The target is bacterioferritin from Bacteroidota.

Target sequence: MAKTKTIDFLQWIGGALISGAQQNFIHAQINLQKGYTKLGNRMLEEYKEETENVTKIINRLLELGAVPQFKFEEIEIYPEVEDQLRYECKQQVESLVTLEKMITEADLDLVTDDYFIQYLKEETDHATWLKQQVGLIEAIGLQNYLAKQL

Starting binder: MIIFNDFDEEQAELLIELMGEEGAIELIEFFDRIDEADGDADEAMRRRRRRKRALLKEALERRRRR

All structures and changes in binding described here are computational predictions, and none has been confirmed by measurement.

## Step 1: Leu15Phe

Leu15, in the binder's first helix, rests against the target's Trp12 and Met102. With Leu15Phe, predicted binding goes down.

The ring keeps both partners, but binder Leu18 loses its backbone hydrogen bond to target Ala106. The extra bulk may nudge the helix out of place.

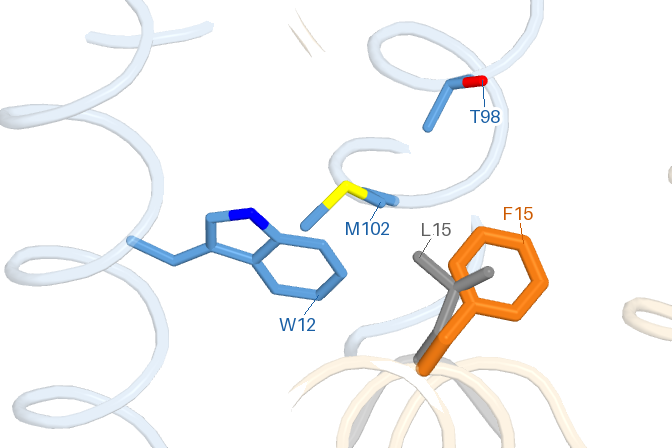
Leu15Phe beside target Trp12, Thr98 and Met102, with the old side chain gray, the new one orange and target residues blue. These views use one predicted model apiece and draw its polar contacts as dashes; the text goes by what most predictions agree on, which may be fewer bonds.

## Step 2: Met1Arg + Phe30Arg

The binder's Met1 lies among target Gly20, Glu88, Gln91, Gln92 and His126, while Phe30, in its second helix, covers target Glu94 and Val97. Grafting both swaps onto the parent sequence, the best design so far, leaves its predicted grip about the same.

Arg1 forms salt bridges with target Glu46, Glu49, Glu122 and Glu123. Arg30 keeps Val97 and pairs with target Glu100. The new charge pairs may offset lost packing, but the two effects cannot be separated.

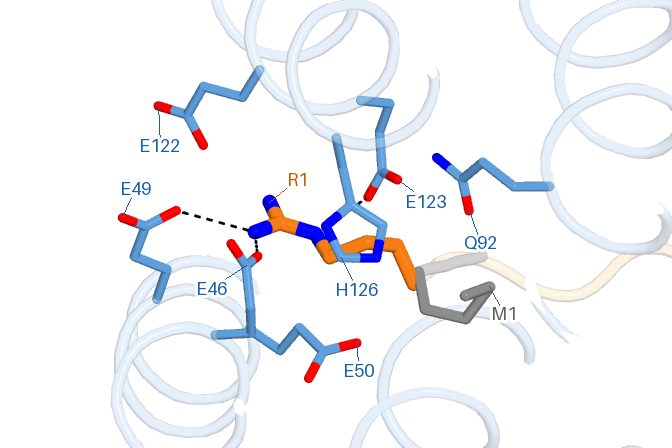
Met1Arg with target Glu46, Glu49, Glu50, Gln92, Glu122, Glu123 and His126.

## Step 3: Asp8Glu

Asp8, in the binder's opening loop, forms a salt bridge with target Lys71. When it becomes glutamate, the predicted outcome is essentially no change.

Glu8 only grazes Lys71, so this salt bridge probably contributes little.

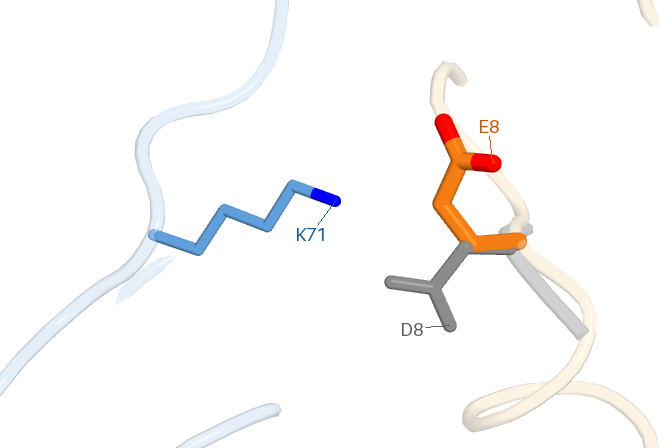
Asp8Glu with target Lys71.

## Step 4: Met19Gln

Met19, in the binder's first helix, leans on target Lys101, Met102 and Glu105. The Met19Gln variant is expected to bind far more weakly than the parent sequence.

No reliable bound arrangement emerges, so its contacts cannot be described. A polar amide plausibly suits this patch of methionine and side-chain carbons poorly.

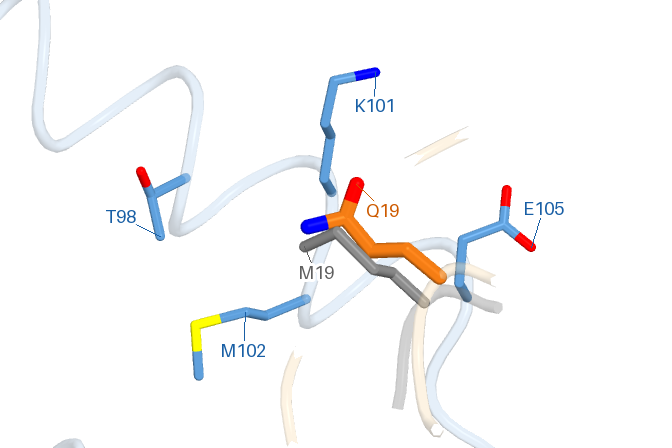
Met19Gln with target Thr98, Lys101, Met102 and Glu105.

## Step 5: Phe4Ala

Phe4, in the binder's opening loop, fills a pocket lined by target Trp12, Ile13, Ala16, Ser95, Thr98, Leu99 and Met102. With Phe4Ala, predicted binding falls.

Ala4 reaches only Trp12, and binder Met1 and Ile2 also lose some packing. The ring probably both fills the pocket and steadies its neighbors.

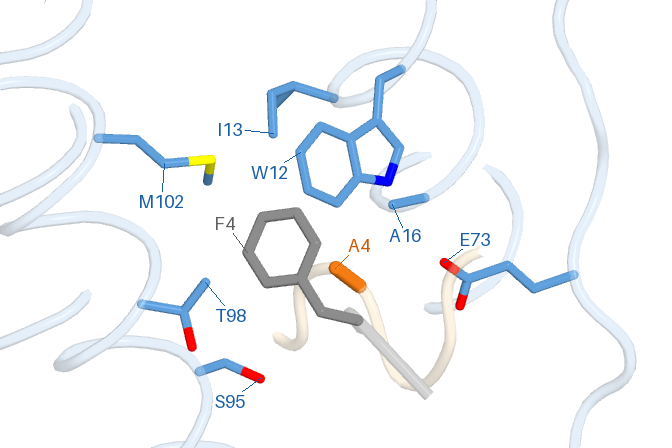
Phe4Ala with target Trp12, Ile13, Ala16, Glu73, Ser95, Thr98 and Met102.

## Step 6: Ala44Lys

Ala44, in the binder's third helix, scarcely reaches target Glu76. Putting Ala44Lys into the parent sequence improves its predicted grip.

Lys44 lies against Glu76 and forms a salt bridge with it. A long, positive side chain likely suits this acidic target loop. The swap is carried forward.

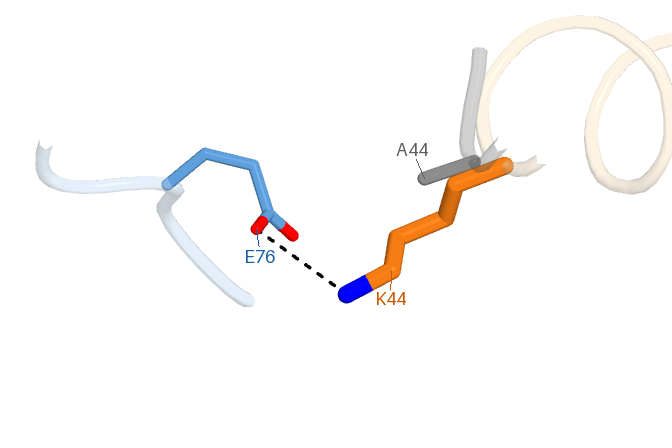
Ala44Lys with target Glu76.

## Step 7: Met19Ile

In the current parent sequence, Met19 touches target Lys101 and Glu105. It now becomes isoleucine, and the predicted outcome is an improvement.

Ile19 keeps those partners and adds target Met102, while binder Leu15 and Leu27 settle against target Thr98. Taken with the glutamine result, this suggests a preference for a compact, nonpolar side chain. Ile19 is kept.

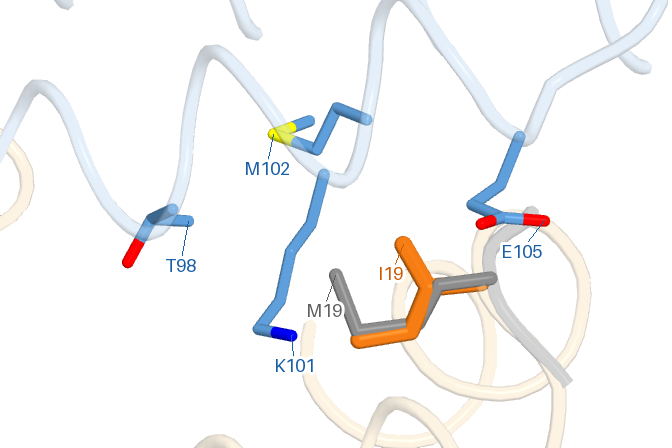
Met19Ile with target Thr98, Lys101, Met102 and Glu105.

## Step 8: Phe7Tyr + Asp42Pro

The binder's Phe7 rests on target Trp12. Its Asp42, in the loop before the third helix, hydrogen-bonds to target Tyr78 and touches Tyr87. With both swaps, binding is expected to increase.

Tyr7 stays on Trp12, and Pro42 keeps Tyr87 but gives up the hydrogen bond. New salt bridges join binder Asp40 to target Lys90 and binder Lys44 to target Glu74. Proline may stiffen the loop helpfully, though neither swap is tested alone. Both join the parent sequence.

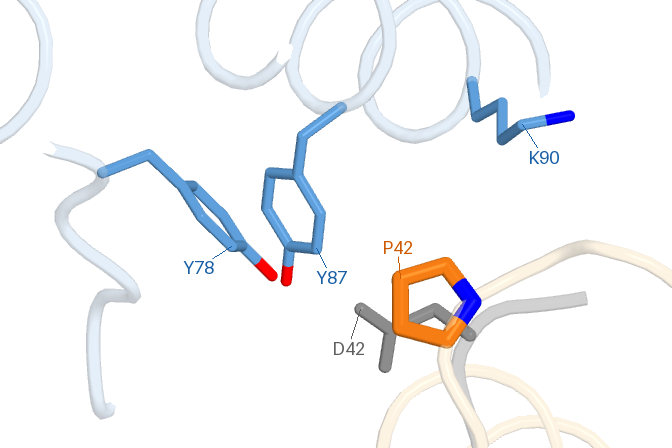
Asp42Pro with target Tyr78, Tyr87 and Lys90.

## Step 9: Asp6Phe + Phe30Leu

The binder's Asp6 makes a hydrogen bond through its backbone to target Glu73, and Phe30 covers target Glu94 and Val97. For this pair of swaps, predicted binding goes down.

Phe6 touches target Trp12 but lacks the Glu73 bond, and binder Asn5 loses its bond to the backbone of target Glu74. Leu30 retains only Val97. Weaker loop anchoring, reduced packing or both could be responsible.

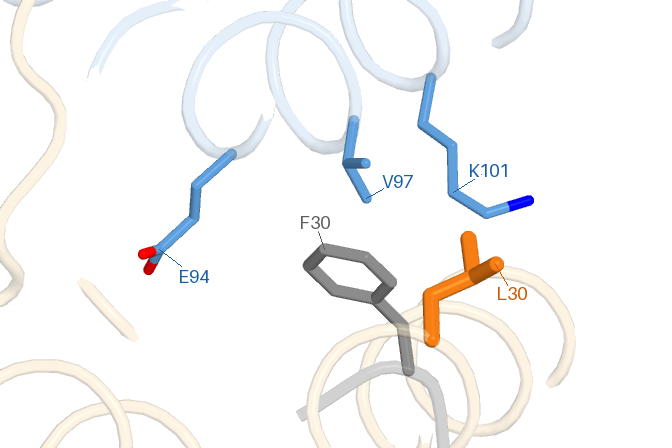
Phe30Leu with target Glu94, Val97 and Lys101.

## Step 10: Ile3Gln

The binder's Ile3 forms a backbone hydrogen bond with target Ala16 and touches Ser19, Gly20, Glu73 and Gln91. Grafting in Ile3Gln leaves the predicted grip about the same.

Gln3 preserves the backbone bond, still touches Gly20 and Gln91, and hydrogen-bonds to target Gln23. These partly polar surroundings seem to accept either side chain.

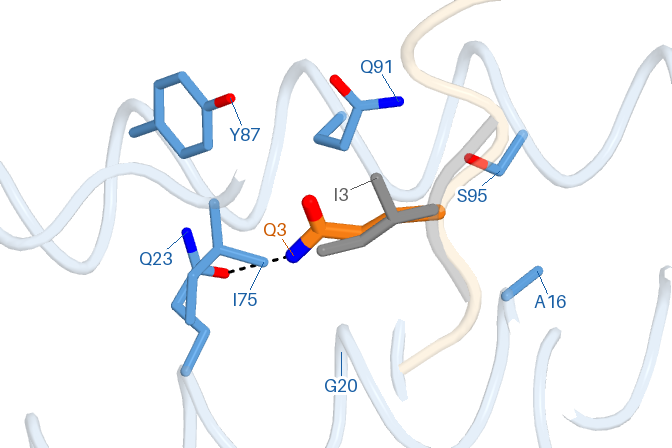
Ile3Gln with target Ala16, Gly20, Gln23, Ile75, Tyr87, Gln91 and Ser95.

## Step 11: Leu27His

Leu27, in the binder's second helix, only brushes target Val97, Thr98 and Lys101. Changing it to histidine makes no clear difference to predicted binding.

His27 sits against Val97 and Thr98 and hydrogen-bonds to the latter. Meanwhile binder Leu15 loses Thr98 and binder Phe31 loses target Glu94, so gains and losses may cancel.

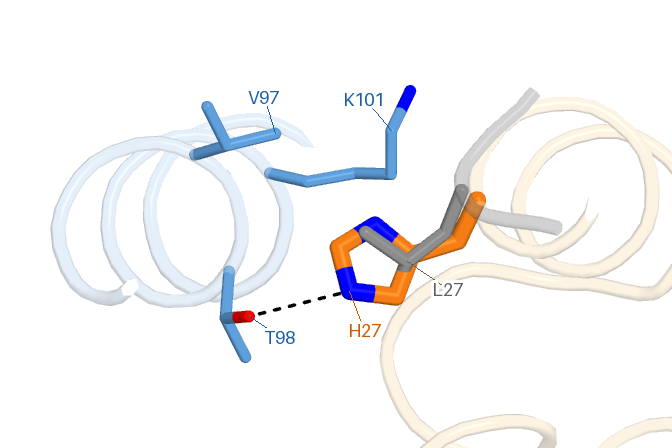
Leu27His with target Val97, Thr98 and Lys101.

## Step 12: Gln11Leu + Glu26Phe

Gln11, in the binder's first helix, touches target Trp12, and Glu26, in the second, forms a salt bridge with target Lys101. The double variant is expected to bind much more weakly than the parent sequence.

Leu11 stays on Trp12, while Phe26 lies on target Val97 and Lys101 with no charge to offer. Binder Met1 and Ile2 also lose some packing. The missing salt bridge is a plausible cause, but neither swap can be singled out.

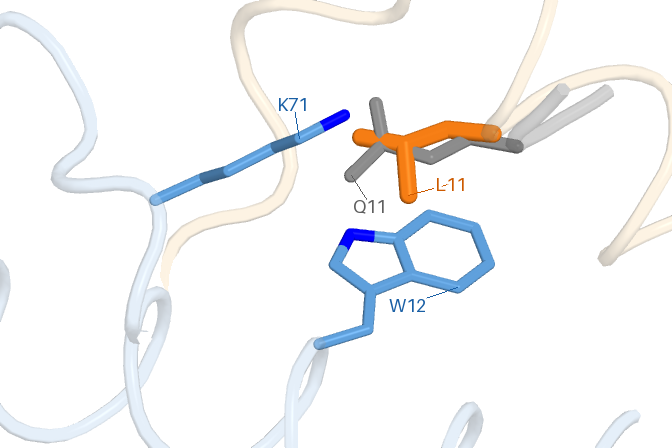
Gln11Leu with target Trp12 and Lys71.

## Step 13: Ile2Asn

The binder's Ile2 nestles among target Ile13, Ala16, Leu99, Tyr119 and Glu123, with its backbone hydrogen-bonded to Gln92 and Ser95. With Ile2Asn, predicted binding drops sharply.

Asn2 sits instead by target Gln91 and Ser95. Binder Ile3 shifts toward target Ile13, Leu17 and Tyr119 and loses its backbone bond to Ala16. The largely hydrophobic pocket apparently rejects the amide, rearranging the start of the chain.

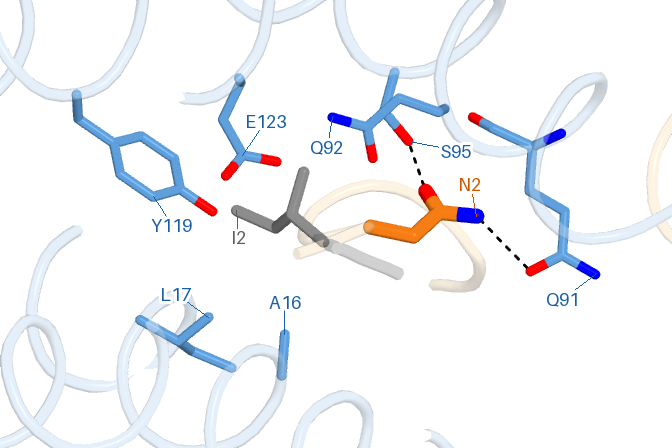
Ile2Asn with target Ala16, Leu17, Gln91, Gln92, Ser95, Tyr119 and Glu123.

## Step 14: Ala41Arg

Ala41, in the loop before the binder's third helix, makes only glancing contact with target Lys90. Introducing Ala41Arg greatly loosens the predicted grip.

Arg41 likewise hardly meets Lys90, and binder Lys44 loses its salt bridge to target Glu74. Repulsion from Lys90 or a disturbed loop is possible, but the contacts do not explain so large a drop.

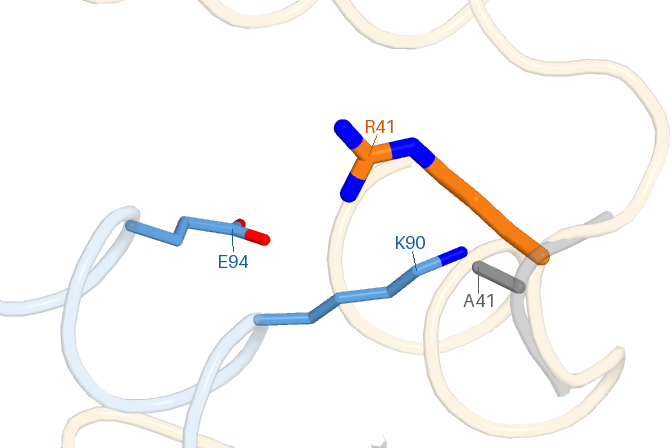
Ala41Arg with target Lys90 and Glu94.

## Step 15: Met1Leu

Besides lying among target Gly20, Glu88, Gln91, Gln92 and His126, the binder's Met1 hydrogen-bonds through its backbone to Glu50 and Glu123. It is changed to leucine, and the predicted outcome is a decline.

Leu1 no longer reaches Gln91 or His126 and loses the bond to Glu123. Length and flexibility may matter here, which would also fit arginine's apparent tolerance in the earlier double swap.

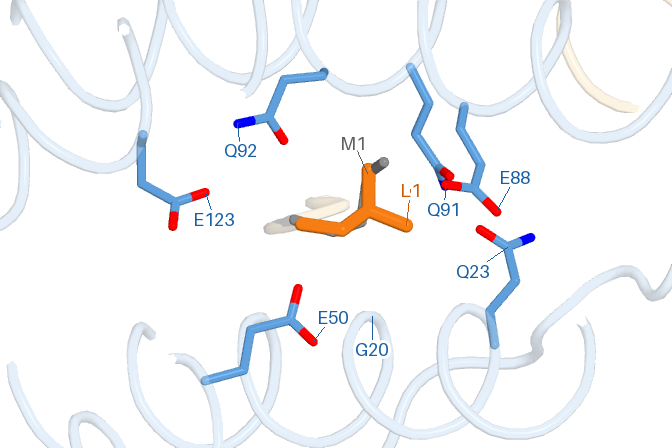
Met1Leu with target Gly20, Gln23, Glu50, Glu88, Gln91, Gln92 and Glu123.

## Step 16: Lys52Met

Lys52, in the binder's third helix, forms a salt bridge with target Glu94. The Lys52Met variant is expected to bind far less well than the parent sequence.

Met52 finds no lasting partner on the target. Methionine is of similar length but uncharged, so the positive charge is probably what counts.

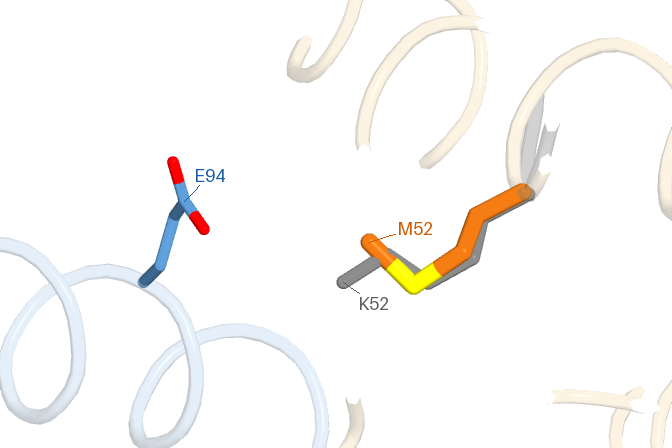
Lys52Met with target Glu94.

## What this target favors

The best design comes from step 8 and carries Phe7Tyr + Met19Ile + Asp42Pro + Ala44Lys. It is predicted to bind far better than the starting binder, with a confidently modelled interface.

Final binder: MIIFNDYDEEQAELLIELIGEEGAIELIEFFDRIDEADGDAPEKMRRRRRRKRALLKEALERRRRR

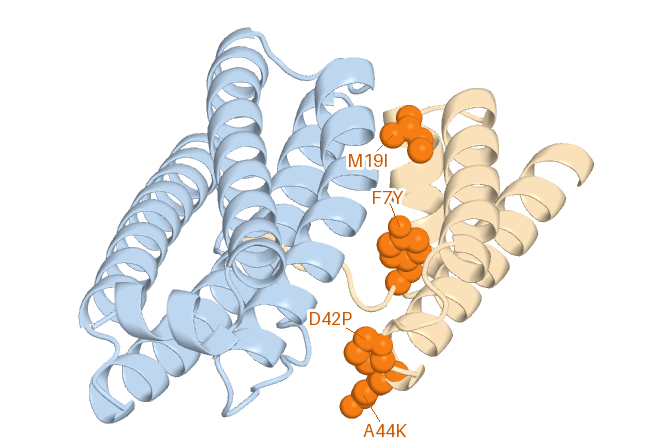
The whole final complex, with the target pale blue, the binder pale orange and side chains that differ from the start as orange spheres.

The predictions favor a binder whose opening residues fit closely into the target: a long, flexible side chain at position 1, and hydrophobic Ile2 and Phe4 in the pockets around target Ile13, Ala16 and Leu99. Along the first helix they favor nonpolar side chains of moderate size, with Leu15 against target Trp12 and Met102, and Ile19 against Lys101, Met102 and Glu105.

Elsewhere they favor complementary charge, with binder Lys44 facing target Glu74 and Glu76, and binder Lys52 facing Glu94. Binder Glu26, opposite target Lys101, may be worth keeping, though it is only changed alongside another residue. Tyr7 and Pro42 are supported only as a pair. Binder positions 3, 8 and 27 tolerate the swaps tried without clear gain.

In the binder, the predictions argue against polar amides at 2 and 19, leucine at 1, a small residue at 4, a bulky ring at 15, arginine at 41 and loss of the charge at 52.